# Designing a nanobody against a DUF5018 domain

The target is a DUF5018 domain-containing protein from Bacteroidota.

Target sequence: MYAYPSSDSNKTDITAFSLLNEKGENVVIESKIDSETGTITVKATPGTSLNRLVPRAAVSEGVVIEPIMGTYTDFSSPVSYTLIAGNRTTKQTWTISVSF

Starting nanobody, numbered sequentially along the chain: EVQLVESGGGLVQAGGSLRLSCAASGFTVSTDQMYWYRQAPGKEREWVAAIFKGGKIYYADSVKGRFTISRDNSKNTVYLQMNSLKPEDTAVYYCNVQIEGPNGPIKEYWGQGTQVTVSS

This is the structural model for those sequences.
Amino acid sequence: MYAYPSSDSNKTDITAFSLLNEKGENVVIESKIDSETGTITVKATPGTSLNRLVPRAAVSEGVVIEPIMGTYTDFSSPVSYTLIAGNRTTKQTWTISVSF
Amino acid sequence: EVQLVESGGGLVQAGGSLRLSCAASGFTVSTDQMYWYRQAPGKEREWVAAIFKGGKIYYADSVKGRFTISRDNSKNTVYLQMNSLKPEDTAVYYCNVQIEGPNGPIKEYWGQGTQVTVSS
């Protein structure tokens, strides 16, 4: 088990994103990730209940995410996370919107 | 080591067909979601098709009815059959997988791509 040490990095990117349903299945058909605006637009499998999904992401090395990502989360409206870069001073708010 | 290798691209006249292959190693294609993307010069990479581990299949509107994604588990290979090709289908085609660890973040893998050129 390793901690996320601080570094000189100012990167706050999300490079991949998934959403798991209660069966552990990834429901993402397509995600459009825009690091300039800090937005992810997700197209989910039709019929998915959006109110209880587990988000997972690939992020820049050394990033800390607040609040903690990976718990059951309601995506029926946009959800925001703050990514804190390795330098611990550069921050970017990311907003995830999910539709069908 | 996870590796994806695309093949089957080439030059084809409009209205023609090509079948792309994505040979996978280091994981089993039937246990993960597999995607096809494409990128034309000067454009953003765009999603084309997905095959989910349960066998559900989804297509971008621009290719529906013309392209077919499939999987051959015995060869650990995903295919993209492209019919009725148009010049706007000209792009480098990539296959992609996101592999999730039991407690870890996702890892994303891309192939090197295969060029498809559709002449009018």

All structures and binding effects described here are predicted by computation, and none is an experimental measurement.

## Aromatic residues of CDR1 and CDR2

What does F52V do in the binder's CDR2?

Prediction: The mutant underperforms the reference, which is the starting design, in silico. F52 rests against target V27, I29 and T45, whereas valine yields no reliable pose. Valine is also hydrophobic, but probably too short to cover this patch.

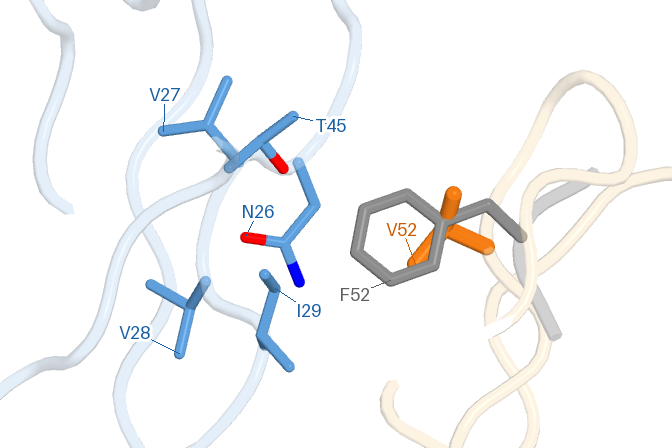
F52V beside target N26, V27, V28, I29 and T45, with the old side chain gray, the new one orange and target residues blue. Throughout, dashed lines are the polar contacts of just the one model drawn; the discussion ignores those that don't recur across predictions.

And if the same position takes a different ring, with F52H?

Prediction: This edit is harmful, and the model finds no dependable placement for the binder. Histidine is smaller and more polar than phenylalanine, which likely makes it a poor partner for target V27 and I29.

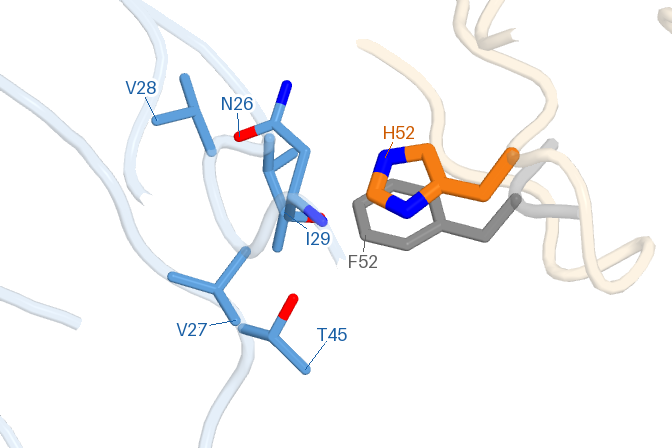
F52H with target N26, V27, V28, I29 and T45.

How does Y35L fare in CDR1?

Prediction: It underperforms in silico. Y35 hydrogen-bonds to the backbone of target V28, and with leucine the pose becomes uncertain. Leucine has no hydroxyl and a shorter reach, and either loss could matter.

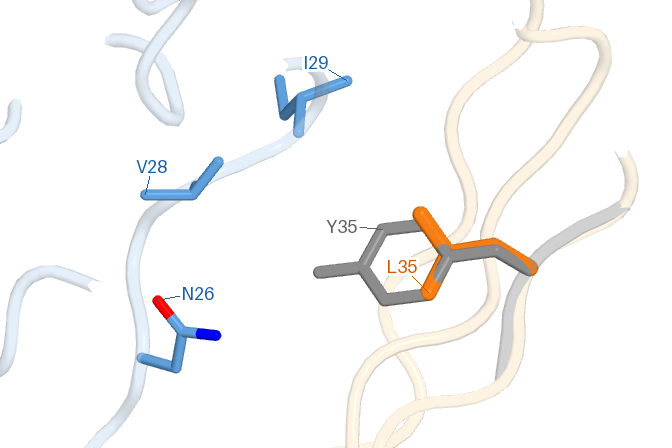
Y35L laid onto the reference pose, with target N26, V28 and I29.

What about Y58N in CDR2?

Prediction: The edit is expected to be harmful. Y58 lies against target I29 and T45, while the mutant has no trustworthy pose. A small amide presumably cannot replace the ring's broad surface. The starting design remains the reference.

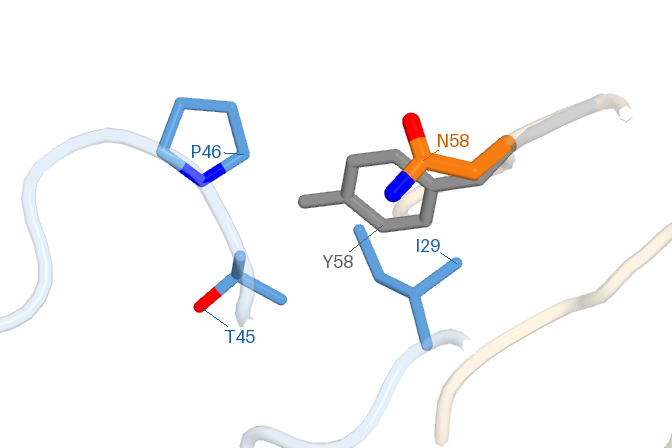
Y58N laid onto the reference pose, with target I29, T45 and P46.

## CDR3 and position 35

What happens with E108P in CDR3?

Prediction: The mutant outperforms the reference by a wide margin in silico and takes its place. Glutamate and proline both touch target A16, and binder F52 loses its contact with target V27, so the contacts alone do not explain the gain. Proline may stiffen the loop, and it removes a charge from beside a nonpolar strand residue.

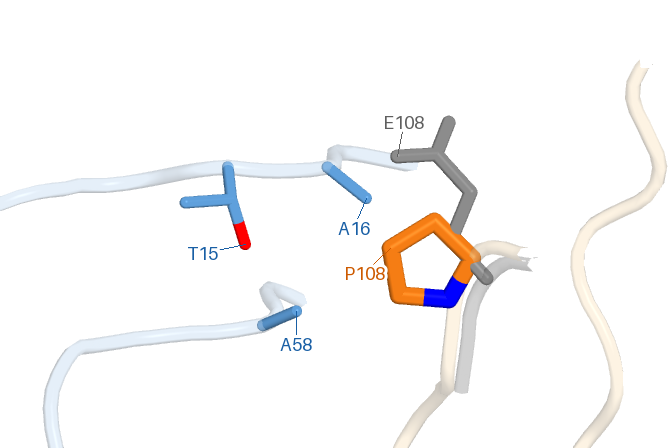
E108P with target T15, A16 and A58.

With that proline in place, what does Y35I do?

Prediction: It is very harmful. In this reference, Y35 bonds to the target's V28 backbone and also touches its I29. Isoleucine keeps only the I29 contact, and the pose moves. Binder Y37 finds target I29 and E30, and F52 regains target V27, but binder W47, Y58 and I106 each lose a partner. Hydrophobic contact alone seems insufficient at position 35.

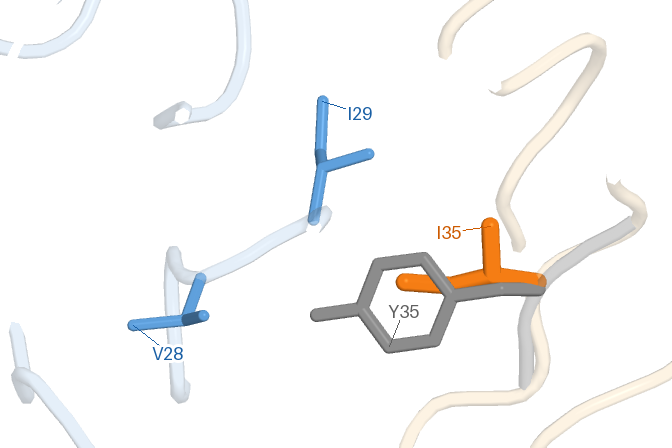
Y35I with target V28 and I29, the old binder laid onto the new pose.

How does I106A in CDR3 compare?

Prediction: It underperforms badly in silico. I106 spans target A16, F17, R56, A57 and A58, whereas alanine only grazes target S18. The binder repositions, forming backbone hydrogen bonds to target N26 and I29, but F52 and Y58 come off target I29 and P108 leaves target A16. This suggests that I106 anchors the loop.

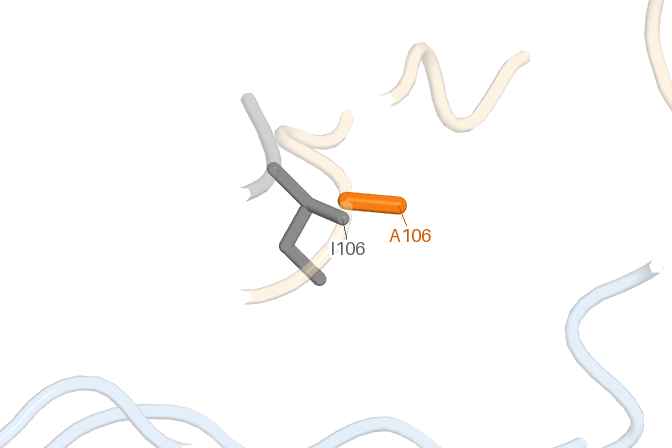
I106A, the old binder laid onto the new pose, with no target residue close enough to draw.

What follows from Q98N, near the start of CDR3?

Prediction: The edit is helpful, and the reference now carries Q98N+E108P. Glutamine presses against target A16, while asparagine, one methylene shorter, only brushes it. The shorter amide may fit more comfortably, though the contacts give no clear reason.

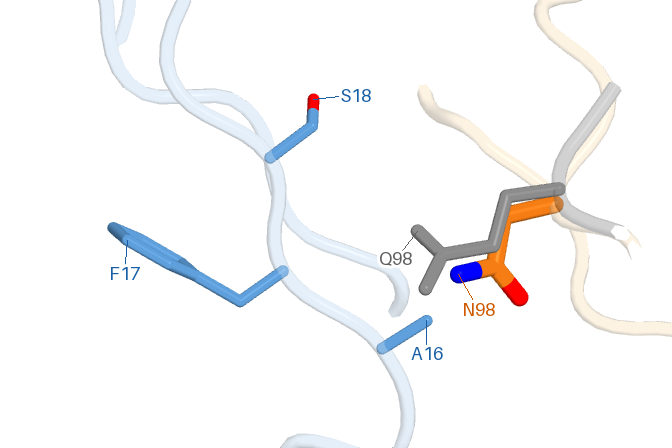
Q98N with target A16, F17 and S18.

What does I106A do alongside N98?

Prediction: It is predicted to be severely harmful. Without isoleucine against target A16, F17 and R56 through A58, no credible pose emerges. In both backgrounds, a methyl group appears too small to bridge these strands.

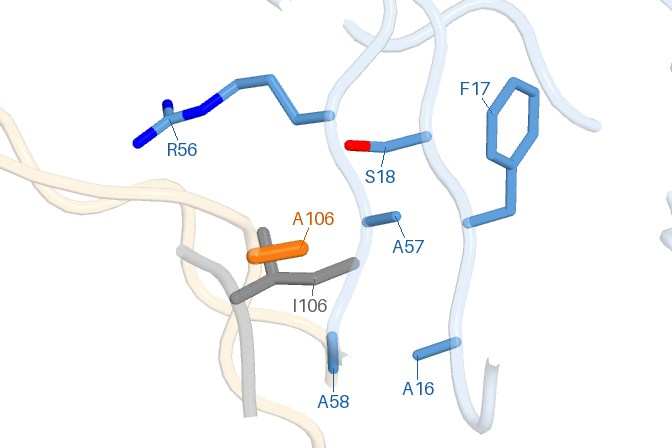
I106A with target A16, F17, S18, R56, A57 and A58.

And N98T?

Prediction: The edit is harmless, with no real gain, so N98 stays. Threonine skims target A16 much as asparagine does, suggesting that either short polar residue will serve. The salt bridge from binder E100 to target R56 disappears without apparent cost, so it is probably dispensable.

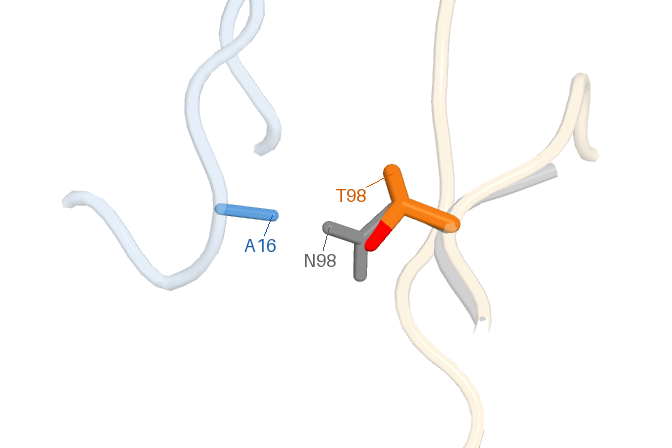
N98T with target A16.

## CDR1 and CDR2 side chains

What is the effect of Q33N in CDR1?

Prediction: This mutant outperforms the reference in silico and replaces it, adding Q33N to Q98N+E108P. Glutamine touches target N26 and hydrogen-bonds to the target's V28 backbone. Asparagine bonds to the N26 backbone instead, and binder F52 gains contact with target V28. The shorter amide may let the neighboring ring settle more fully onto this target loop.

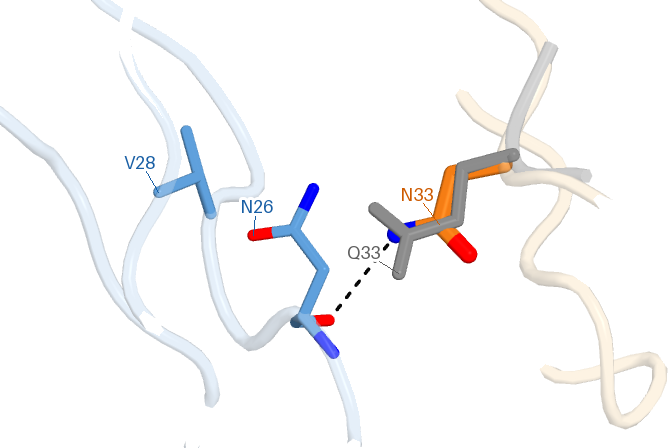
Q33N with target N26 and V28.

How does Y35L behave next to N33?

Prediction: It underperforms heavily in silico. Y35 holds the target's V28 backbone and lies against its I29, but leucine again leaves the pose unresolved. Neither aliphatic replacement can make tyrosine's side-chain hydrogen bond, which may explain their shared penalty.

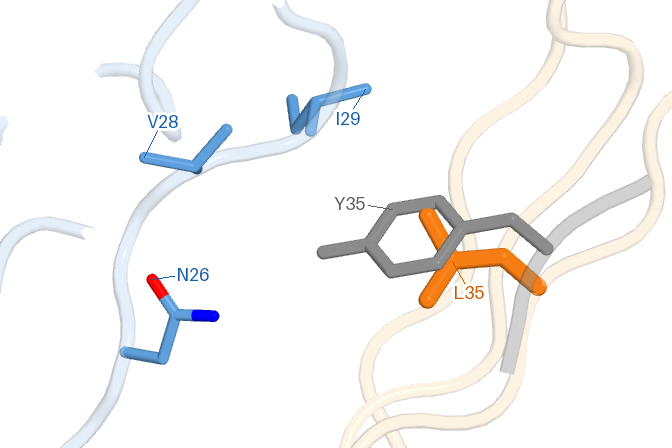
Y35L with target N26, V28 and I29.

What does I57T change in CDR2?

Prediction: The edit is predicted to be harmless, and it is not carried forward. Neither residue makes lasting contact with the target, which likely explains why polarity matters so little here, even right beside binder Y58.

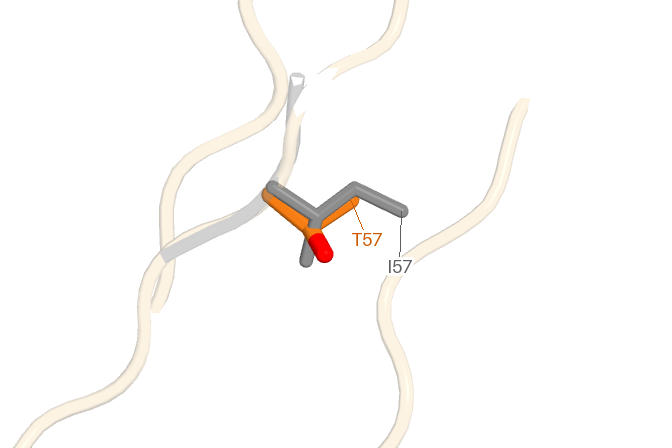
I57T, with no target residue close enough to draw.

## CDR3 and position 52

What comes of P108K in CDR3?

Prediction: It is strongly harmful. Proline sits against target T15 and A16, while lysine instead hydrogen-bonds to target S31. Binder E100 and G101 gain hydrogen bonds to target S18 and R56, but I106 loses target R56 and A58, and F52 loses target V28. The new polar contacts apparently cannot repay the lost packing and loop rigidity.

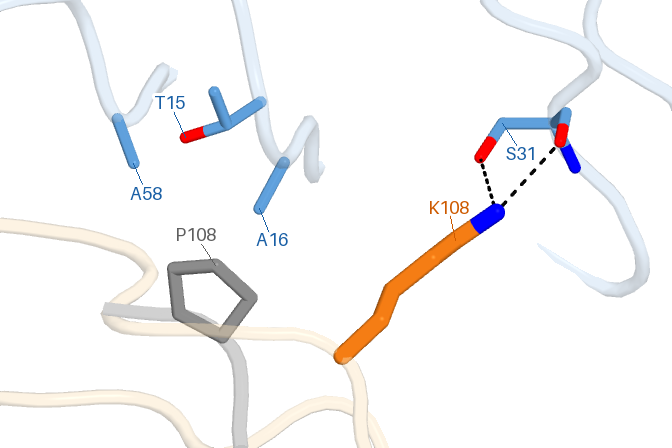
P108K with target T15, A16, S31 and A58.

How does F52I fare in CDR2?

Prediction: The mutant underperforms in silico. F52 now covers target V27, V28, I29 and T45, and isoleucine retains only T45. Binder W47 gains a bond to the target's I29 backbone and Y58 reaches target P46, without making up the difference. Like valine, isoleucine seems to lack the necessary breadth.

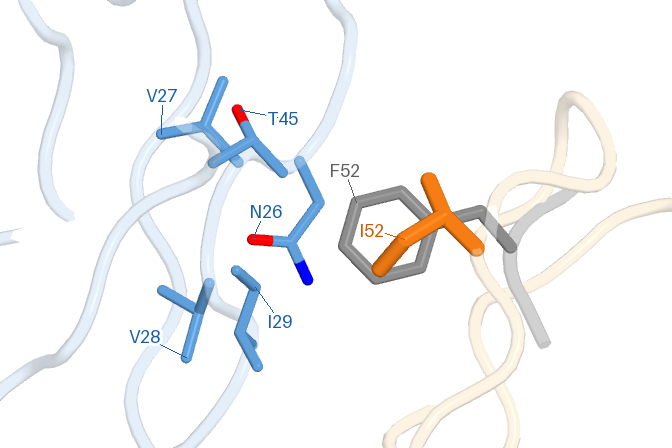
F52I with target N26, V27, V28, I29 and T45.

What about P108I in CDR3?

Prediction: A large harmful effect is expected. Isoleucine keeps target T15 and A16 and adds target A58, while binder E100 bonds to target S18, so missing contacts are not the explanation. Glutamate, lysine and isoleucine all trail proline, which points to its constrained backbone as the likely advantage.

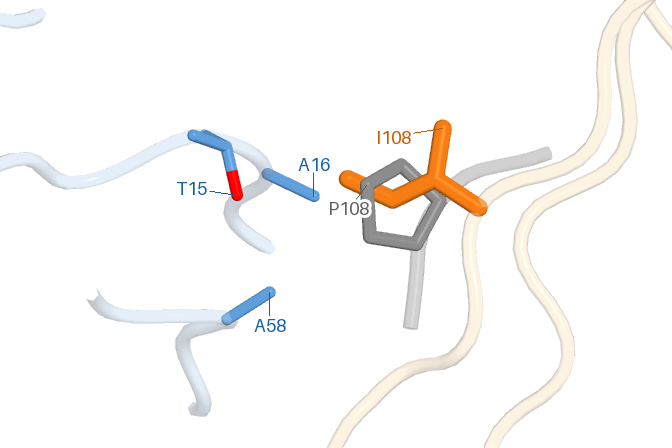
P108I with target T15, A16 and A58.

What does the larger ring of F52W do?

Prediction: It underperforms by a long way in silico. Tryptophan keeps target V28, I29 and T45, loses V27, and hydrogen-bonds to the target's N26 backbone. Binder N33 loses its own bond to that backbone, and P108 leaves target T15. The indole may displace N33 and disturb the wider fit.

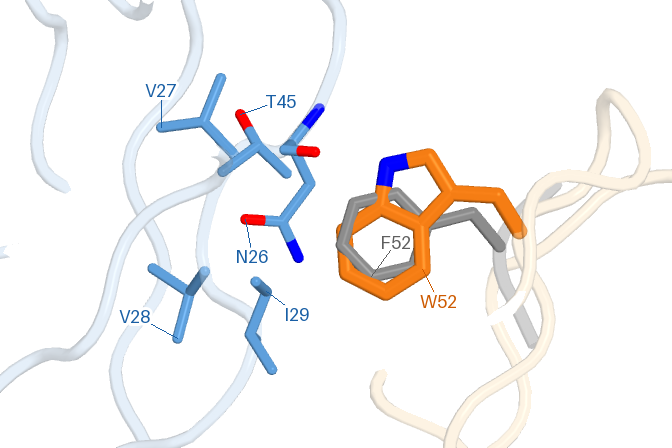
F52W with target N26, V27, V28, I29 and T45.

And how does I106F compare in CDR3?

Prediction: It is harmless but brings no advantage, so I106 stays. Phenylalanine preserves contact with target A16, R56, A57 and A58, trading target F17 for S18. Set beside alanine, this suggests that hydrophobic bulk matters more here than exact shape.

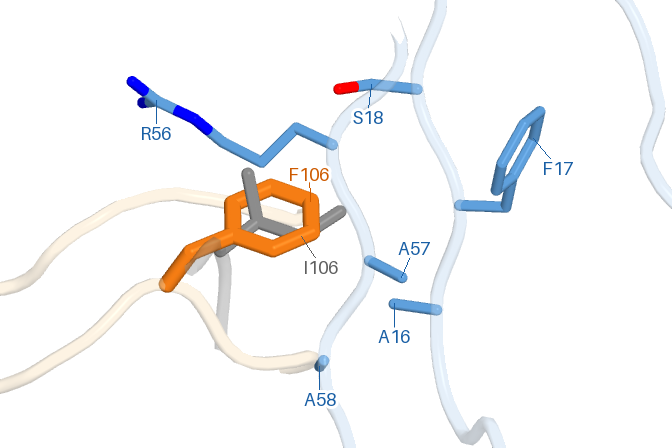
I106F with target A16, F17, S18, R56, A57 and A58.

## What the target wants

The best design overall carries Q33N+Q98N+E108P. It far outperforms the starting nanobody in silico, and its interface is predicted with confidence.

Final sequence: EVQLVESGGGLVQAGGSLRLSCAASGFTVSTDNMYWYRQAPGKEREWVAAIFKGGKIYYADSVKGRFTISRDNSKNTVYLQMNSLKPEDTAVYYCNVNIEGPNGPIKPYWGQGTQVTVSS

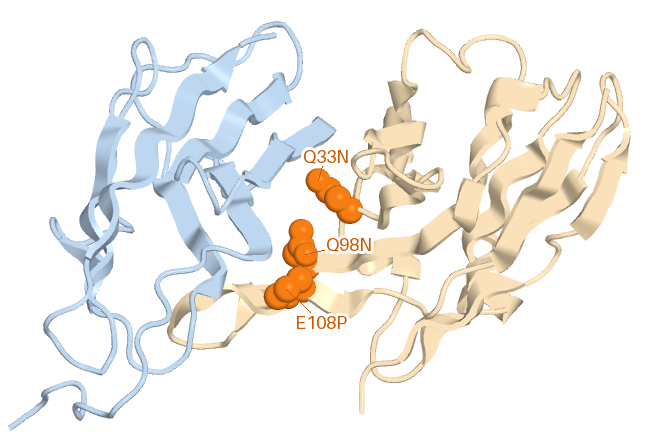
The final complex, with the target pale blue, the binder pale orange and side chains that differ from the start shown as orange spheres.

The predictions favor a binder that covers two patches. Around target N26 through E30 and T45, they favor aromatic residues and hydrogen bonds to the target backbone. Binder F52 spreads across the nonpolar surface, Y58 covers target I29 and T45, and Y35 and the short amide of N33 bond to target V28 and N26. Framework W47 also rests on target I29 and E30, though no mutant tests it.

On the strands bearing target T15 through S18 and R56 through A58, the predictions favor a large hydrophobic residue at binder position 106, either isoleucine or phenylalanine. They also favor proline at 108 and a short polar residue, asparagine or threonine, at 98.

They weigh against aliphatic residues at binder position 35, a smaller, more polar or bulkier side chain at 52, asparagine at 58, alanine at 106, and giving up proline at 108. Extra hydrogen bonds that come at the expense of this packing are not expected to improve binding.